# Designing a minibinder for a class I SAM-dependent methyltransferase

The target is a class I SAM-dependent methyltransferase: MTLLTETSLEPFIALLKAQGRHAVLDVCCGPGDDGLRFVQAGIHYTGVDPFDGNVRYAMARRLSVSVAEPSRLPFAANTFPAVWAVQSLEGLTADQAEDVMRELERVAEPGAPIAVVLP

The starting binder is: SLYPFEIIYHGKDGKPEADVYPSEPYESEEELEEKLRKHWAEIDIDFLKFMRRLFRRFLNNYTLSEENRKLIEINIKVLDKVIEEKEKELAAQ

Predicted complex (target, then binder):
């Protein structure tokens, strides 16, 4: 997924800057490769991933991340002006994917861009 | 192998917009449809139904560019065919 992530990440960052959005939530952030790019672009970064190994790796890169399930995000509704969730639906059942989508939409501010990838 | 589509969508009110980006280039609608059919043949029927519901929501509730509307309509067209084929296979068992 490296090519897809790199291709879509820059247009998403450009969209955020064009809309004056200064923060992003990265759901299922993995080891933090995208997080480094968001920080480099001057966007306030918060990431979550369900796997402790990924979070530890991303924390070692000095990213602000924590362990969380994408279907039950530890944030209030309408908290983030942008949501980057391009790995959040991977390997899920239909019911799990519905739960994740509901959470992404819950934590996103009204009008906030939400990025997801479908199989 | 995967043939992912990235969806970036905005908002819950006002004028929500959605963009759909195929991961690979294609030269014709027919080529795109065949690539989608092959990739989705391997995906669980319930997940395909979830995807169809999501694309239908985009058509019904979002302002779409002409290009994005056509792309979503192609996705739904292919999803309909693949889901129908899978349902026939299940009924034959």
């Amino acid at each position: 997924m490296t090519l897809l992530t790199e291709t879509s990440l820059e247009p998403f960052i450009a969209l955020l800057k064009a809309q004056g959005r200064h923060a992003v939530l990265d759901v299922c952030c993995g080891p933090g490769d995208d997080g480094l790019r968001f920080v480099q672009a001057g966007i306030h970064y918060t990431g979550v991933d369900p796997f402790d190994g990924n979070v530890r790796y991303a924390m070692a890169r000095r990213l602000s991340v924590s362990v969380a399930e994408p279907s039950r995000l530890p944030f209030a509704a309408n908290t983030f002006p942008a949501v980057w969730a391009v790995q959040s639906l991977e390997g899920l059942t239909a019911d799990q994917a519905e739960d994740v989508m509901r959470e992404l939409e819950r934590v996103a501010e009204p009008g906030a861009p939400i990025a997801v990838v479908l199989p | 192998s995967l043939y992912p589509f990235e969806i970036i969508y905005h908002g819950k009110d006002g004028k929500p917009e959605a963009d759909v980006y195929p991961s690979e280039p294609y030269e014709s609608e027919e080529e795109l449809e065949e690539k989608l059919r092959k990739h989705w043949a391997e995906i669980d029927i319930d997940f395909l139904k979830f995807m169809r519901r999501l694309f239908r929501r985009f058509l019904n509730n979002y302002t779409l560019s002409e290009e994005n509307r056509k792309l979503i309509e192609i996705n739904i067209k292919v999803l309909d065919k693949v889901i129908e084929e899978k349902e026939k296979e299940l009924a034959a068992q």

Every structure and binding effect described here is a computational prediction, not a measurement.

## The first strand, its loops and the second helix

In the model, does glutamate in place of the binder's Lys12 tighten or loosen the complex? It loosens it. This loop lysine hydrogen-bonds to the backbone of target Glu105 and Ala108, whereas glutamate finds no lasting partner, probably because a carboxylate cannot donate hydrogen bonds to carbonyls. Two nearby backbone pairings with the target also disappear.

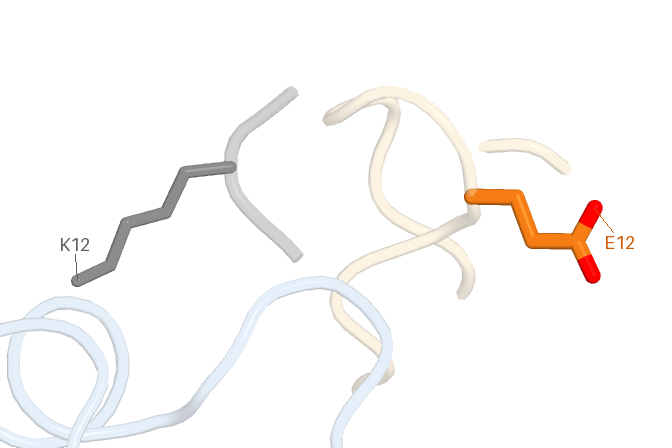
Glutamate in place of Lys12, with the old binder overlaid on the new pose and no target residue close enough to draw; close-ups show old side chains gray, new ones orange and target residues blue. Only one of the repeated predictions is pictured each time, with dashes for its possible hydrogen bonds; the discussion ignores those that don't recur across predictions.

Is predicted binding diminished with asparagine in place of Lys12 and tyrosines in place of Arg53 and Leu54? Yes, greatly. On the binder's second helix, Arg53 forms a salt bridge with target Glu98, and Leu54 rests against target Met101 and Leu118. Tyrosine cannot supply arginine's charge, but the variant has no reliable placement to show which replacement matters.

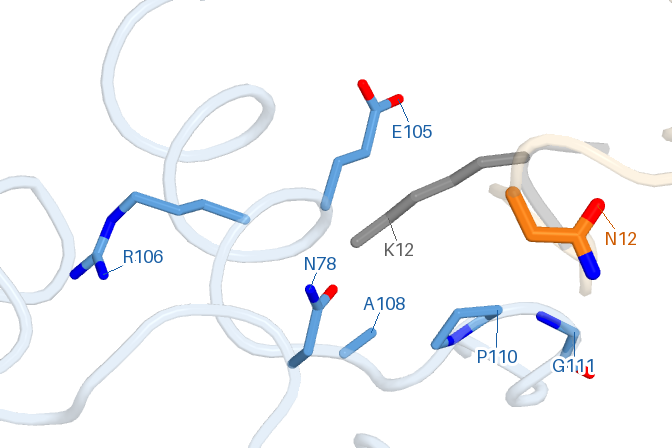
Asparagine in place of Lys12, with target Glu105, Ala108 and Pro110.

Would aspartate in place of Glu6, methionine in place of Phe47, tyrosine in place of Arg53 and glutamate in place of Phe55 be worth keeping? No, predicted binding declines sharply. The two phenylalanines cover nonpolar target surface around Ala94 and Leu118, where a charge is probably unwelcome, and Glu6 hydrogen-bonds to target Ser8. The new arrangement is too uncertain to interpret.

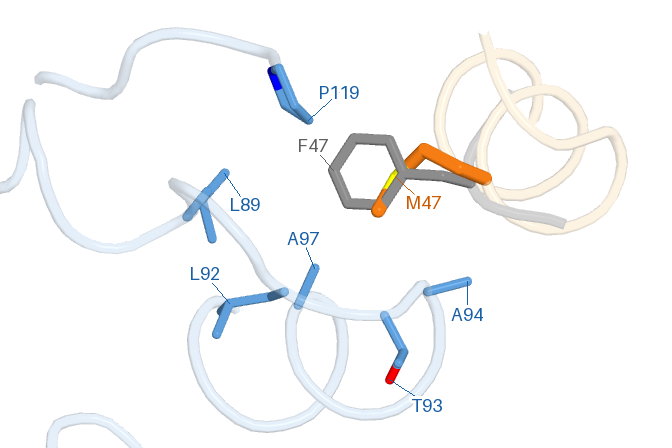
Methionine in place of Phe47, with target Leu92, Ala94 and Pro119.

Does the modelled complex tighten or loosen with lysine in place of Gly11, asparagine in place of Lys15, lysine in place of Tyr21 and isoleucine in place of Pro22? It tightens. At the end of the first strand, glycine offers only a backbone pairing with target Ala112. Lys11 keeps this, pairs with target Gly111 too, and hydrogen-bonds to target Asn78 and the backbone of Glu105, Arg106 and Ala108. Its long, positive side chain plausibly suits those oxygens. The other three positions make no lasting contact, though their contribution cannot be excluded. All four replacements enter the working design.

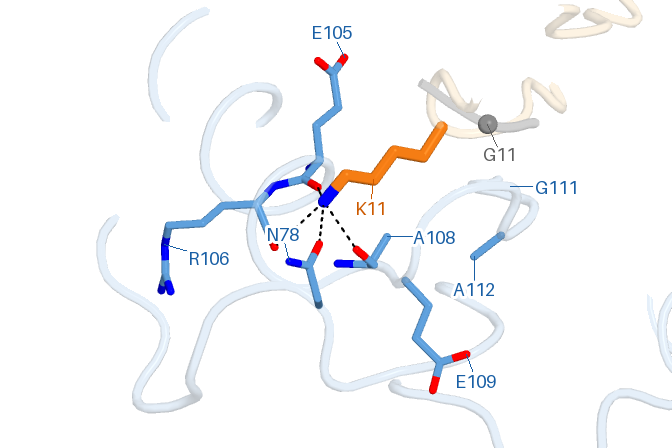
Lysine in place of Gly11, with target Asn78, Glu105, Arg106 and Ala108.

Is computed binding diminished with phenylalanine in place of Tyr3, proline in place of Lys21, and tyrosines in place of Ile22 and Ser23? Yes, severely. Tyr3 lies against target Glu90 and Val117 through Pro119; phenylalanine loses that hold, and Tyr23 meets target Leu3 instead. Proline, lacking a backbone NH, may also disturb the binder's second strand.

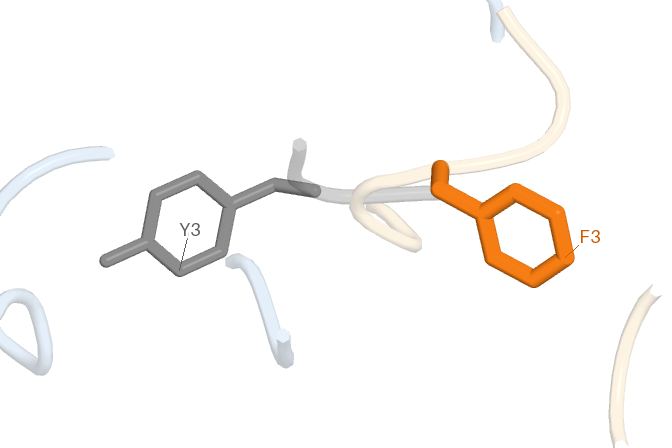
Phenylalanine in place of Tyr3, with the old binder overlaid and no target residue near enough to draw.

Would isoleucine in place of Tyr9, arginine in place of Lys11, leucine in place of Phe47 and isoleucine in place of Arg53 be worth adopting? No, predicted binding falls steeply, and the model cannot settle on a docked arrangement. Tyr9 both covers target Met101 and Ile114 and hydrogen-bonds to target Glu105, a double role isoleucine's side chain cannot fill. Arg53's charge goes too, so the cause remains open.

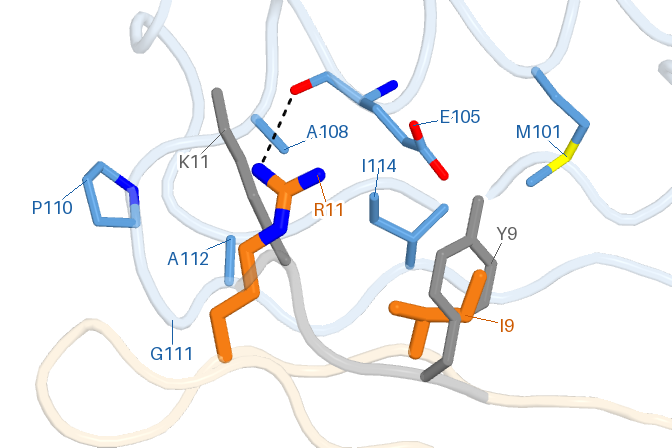
Arginine in place of Lys11 and isoleucine in place of Tyr9, with target Met101, Glu105 and Ile114.

## The two ends of the first strand

In the model, does leucine in place of Pro4 tighten or loosen the complex? It tightens it. Proline, in the loop before the strand, touches target Pro119; leucine instead reaches the target's Leu4 and Val117. Bridging these two hydrophobic side chains likely outweighs the contacts Tyr3 gives up. The working design takes this leucine.

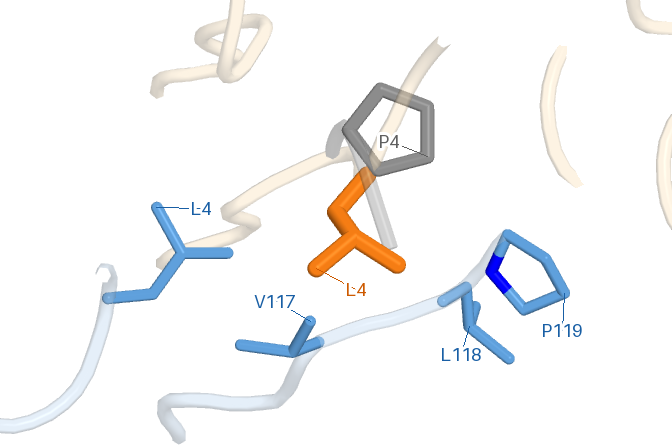
Leucine in place of Pro4, with the target's Leu4, Val117 and Pro119.

Is predicted binding diminished with glutamate in place of His10 and lysines in place of Glu24 and Glu84? No, it is enhanced. His10 hydrogen-bonds to target Gln19 and touches target Gly111 through Pro113, while glutamate retains only Gly111. Neither lysine makes steady contact, so the contacts do not explain the gain. All three are carried forward.

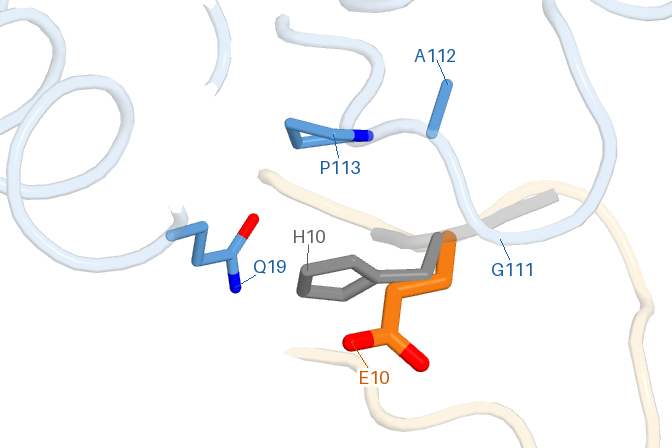
Glutamate in place of His10, with target Gln19, Gly111 and Pro113.

## The second helix and the target's last residues

Would glutamine in place of Met51 be worth keeping? No, computed binding declines sharply. Both side chains touch target Leu118, but glutamine brings a polar amide to a greasy spot, probably at a cost in lost hydration. The binder's Phe5, His39 and Trp40 also let go of target Pro119.

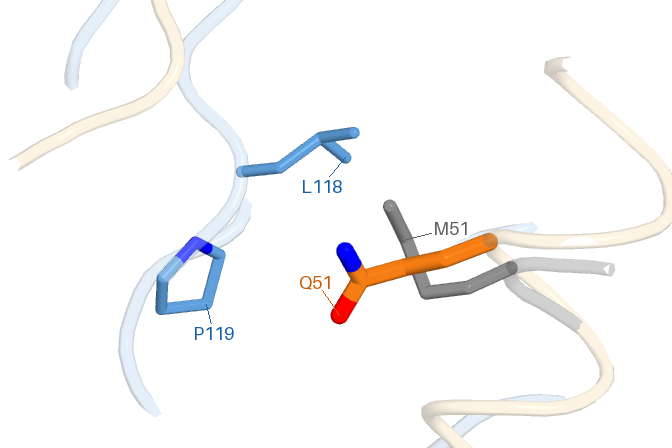
Glutamine in place of Met51, with target Leu118 and Pro119.

Does the modelled complex tighten or loosen with proline in place of Asp13, leucine in place of Phe47 and isoleucine in place of Met51? It loosens considerably. Proline preserves the contact with target Pro110, but Leu47 loses target Thr93 and Ala94, and Ile51 moves from target Leu118 to Pro119. Both helix positions stay hydrophobic, which suggests that shape and reach matter too.

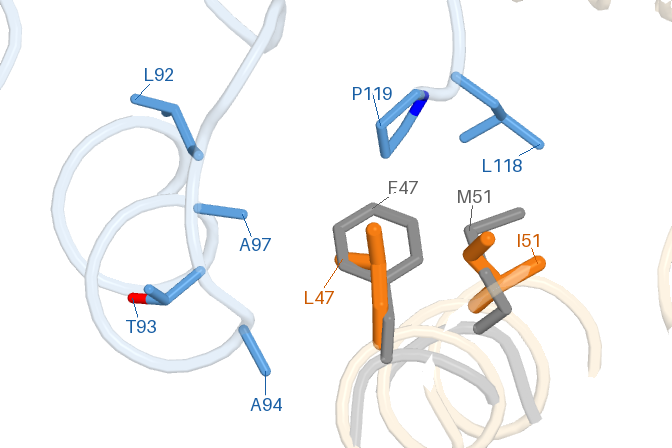
Leucine in place of Phe47 and isoleucine in place of Met51, with target Ala94, Leu118 and Pro119.

## Along the paired strand

Is predicted binding diminished with asparagine in place of Glu6, glutamate in place of Tyr9 and lysine in place of Glu67? Yes, greatly. Positions 6 and 9 lose their partners, the binder shifts, and Ile7's backbone pairing with target Val116 breaks. Glutamate at 9 may be repelled by target Glu105, which tyrosine hydrogen-bonds to. Position 67 stays out of contact.

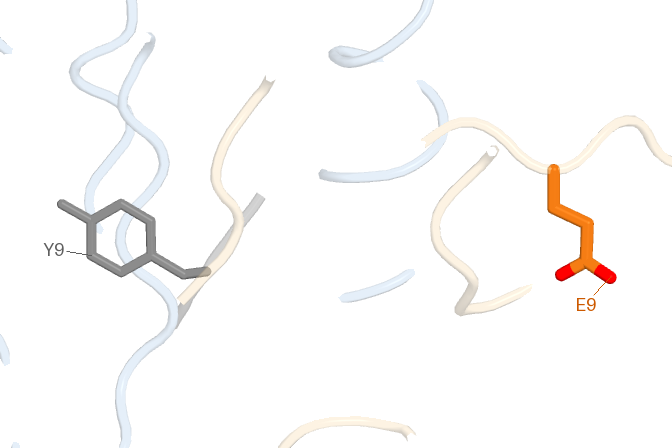
Glutamate in place of Tyr9, with the old binder overlaid and no target residue within drawing range.

Would valine in place of Ile8, aspartate in place of Glu10, arginine in place of Lys12 and asparagine in place of His39 be worth keeping? Not especially; predicted binding barely changes, and the working design stands. Valine, also branched and nonpolar, still meets target Phe12 and Ala115. Asp10 only grazes the target, and Lys12 has little contact left for arginine to lose. Asn39 leaves target Pro119, but Trp40 gains a hydrogen bond to that residue's backbone, perhaps compensating.

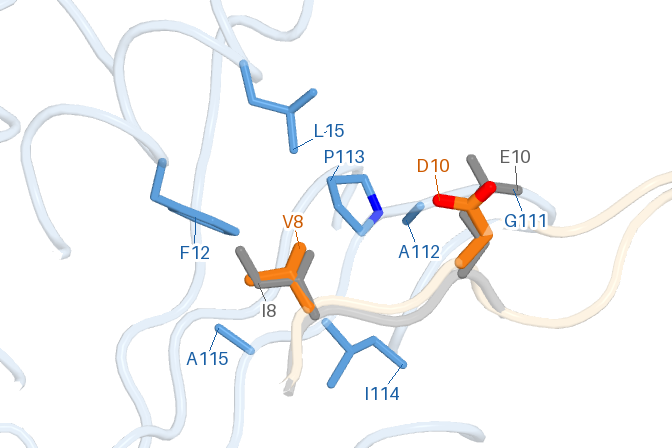
Valine in place of Ile8 and aspartate in place of Glu10, with target Phe12, Gly111 and Ala115.

In the model, do tryptophan in place of Glu10, tyrosine in place of Lys11 and glutamate in place of Asp46 tighten or loosen the complex? Neither; it is about the same, so they are not adopted. Tyrosine loses most of the lysine's hydrogen bonds, while tryptophan gains nonpolar contact with target Leu15 and Pro113, possibly an even trade. Either acid at 46 merely brushes target Ala94.

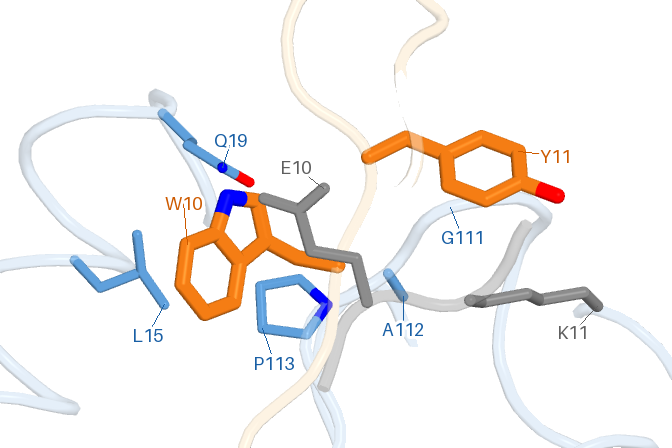
Tyrosine in place of Lys11 and tryptophan in place of Glu10, with the old binder overlaid, beside target Leu15, Gly111 and Pro113.

## Helix against helix

Is computed binding diminished with methionine in place of Phe5, asparagine in place of Lys12, and tyrosines in place of Phe47 and Arg57? Yes, sharply. Tyr47 gains a hydrogen bond to target Leu89's backbone, but Tyr57 gives up the salt bridge with target Glu105, Met5 loses target Pro119, and Asn12 has no steady partner. The new bond apparently cannot cover the losses.

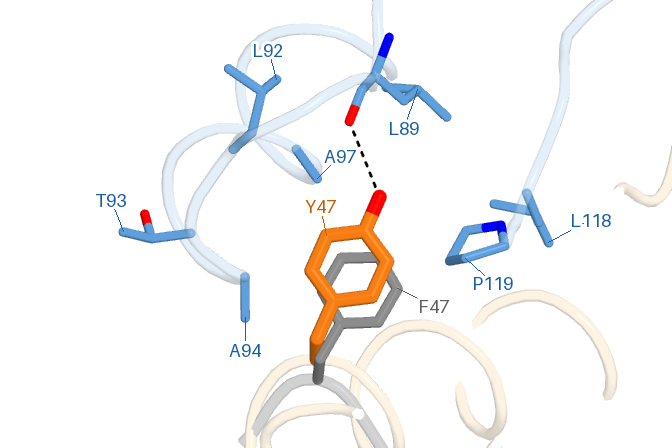
Tyrosine in place of Phe47, with target Leu89, Leu92 and Ala97.

Would threonine in place of Ser1, serine in place of Phe50 and asparagine in place of Arg53 be worth adopting? No, predicted binding drops a long way. Phe50 spans target Ala94, Ala97, Glu98, Met101 and Leu118, whereas little serine reaches only Thr93 and Ala94. Asparagine forfeits the salt bridge with target Glu98. Both losses probably count; position 1 hardly touches the target to begin with.

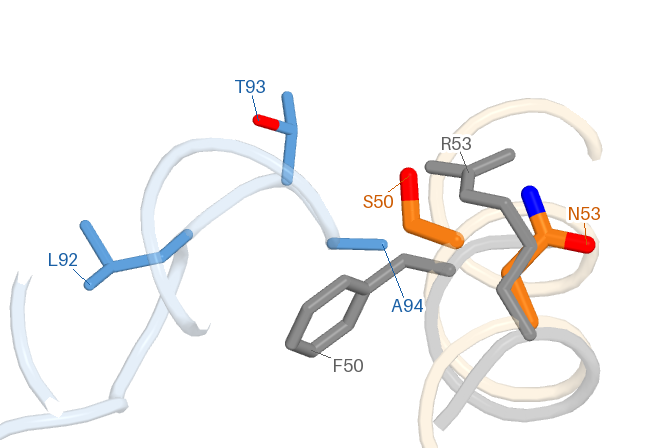
Serine in place of Phe50 and asparagine in place of Arg53, with the old binder overlaid, beside target Thr93 and Ala94.

Does the modelled complex tighten or loosen with leucine in place of Phe5, alanine in place of Lys12, tyrosine in place of Phe50 and lysine in place of Arg57? It loosens greatly. Lys57 keeps the salt bridge with target Glu105, but Leu5 loses target Pro119, Ala12 loses lysine's faint contact, and Tyr50 retains only target Glu98. Its hydroxyl may fit poorly in that largely nonpolar patch, though it is not tested alone.

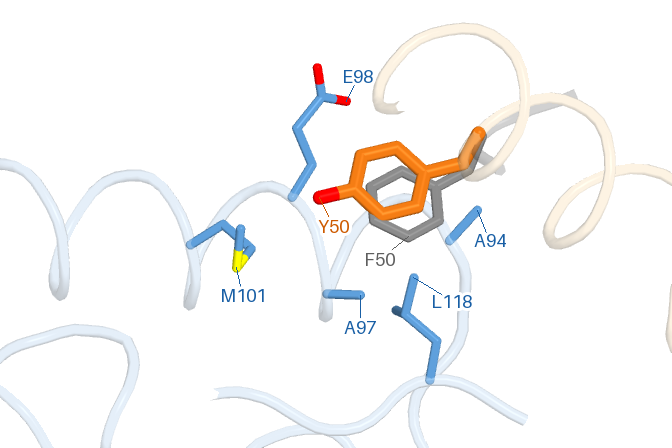
Tyrosine in place of Phe50, with target Ala97, Glu98 and Met101.

## What the target wants

The best design, confidently modelled and predicted to bind far better than the start, carries Leu4, Glu10, Lys11, Asn15, Lys21, Ile22, Lys24 and Lys84: SLYLFEIIYEKKDGNPEADVKISKPYESEEELEEKLRKHWAEIDIDFLKFMRRLFRRFLNNYTLSEENRKLIEINIKVLDKVIKEKEKELAAQ

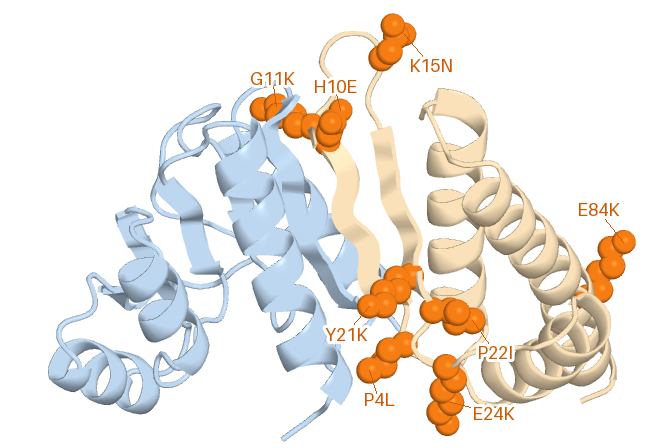
The final complex, target pale blue and binder pale orange, with side chains that differ from the start as orange spheres.

The predictions favor a binder strand, residues 5 to 11, paired with the target's backbone from Gly111 to Leu118. They favor leucine just before it at 4, phenylalanine at 5, a branched nonpolar residue at 8, and tyrosine at 9 for both packing and hydrogen bonding. Lysine at 11 suits the backbone oxygens around target Glu105, although tyrosine does about as well in a variant that also has tryptophan at 10, a fairly tolerant position.

On the second helix, they favor Phe47, Phe50, Met51 and Leu54 over the target's nonpolar surface, with positive charges at 53 and 57 facing target Glu98 and Glu105. They disfavor glutamate at 12 and glutamine at 51. With less certainty, since these replacements come in groups, they also disfavor an acid at 9, smaller or more polar side chains at 47 and 50, and losing either salt bridge.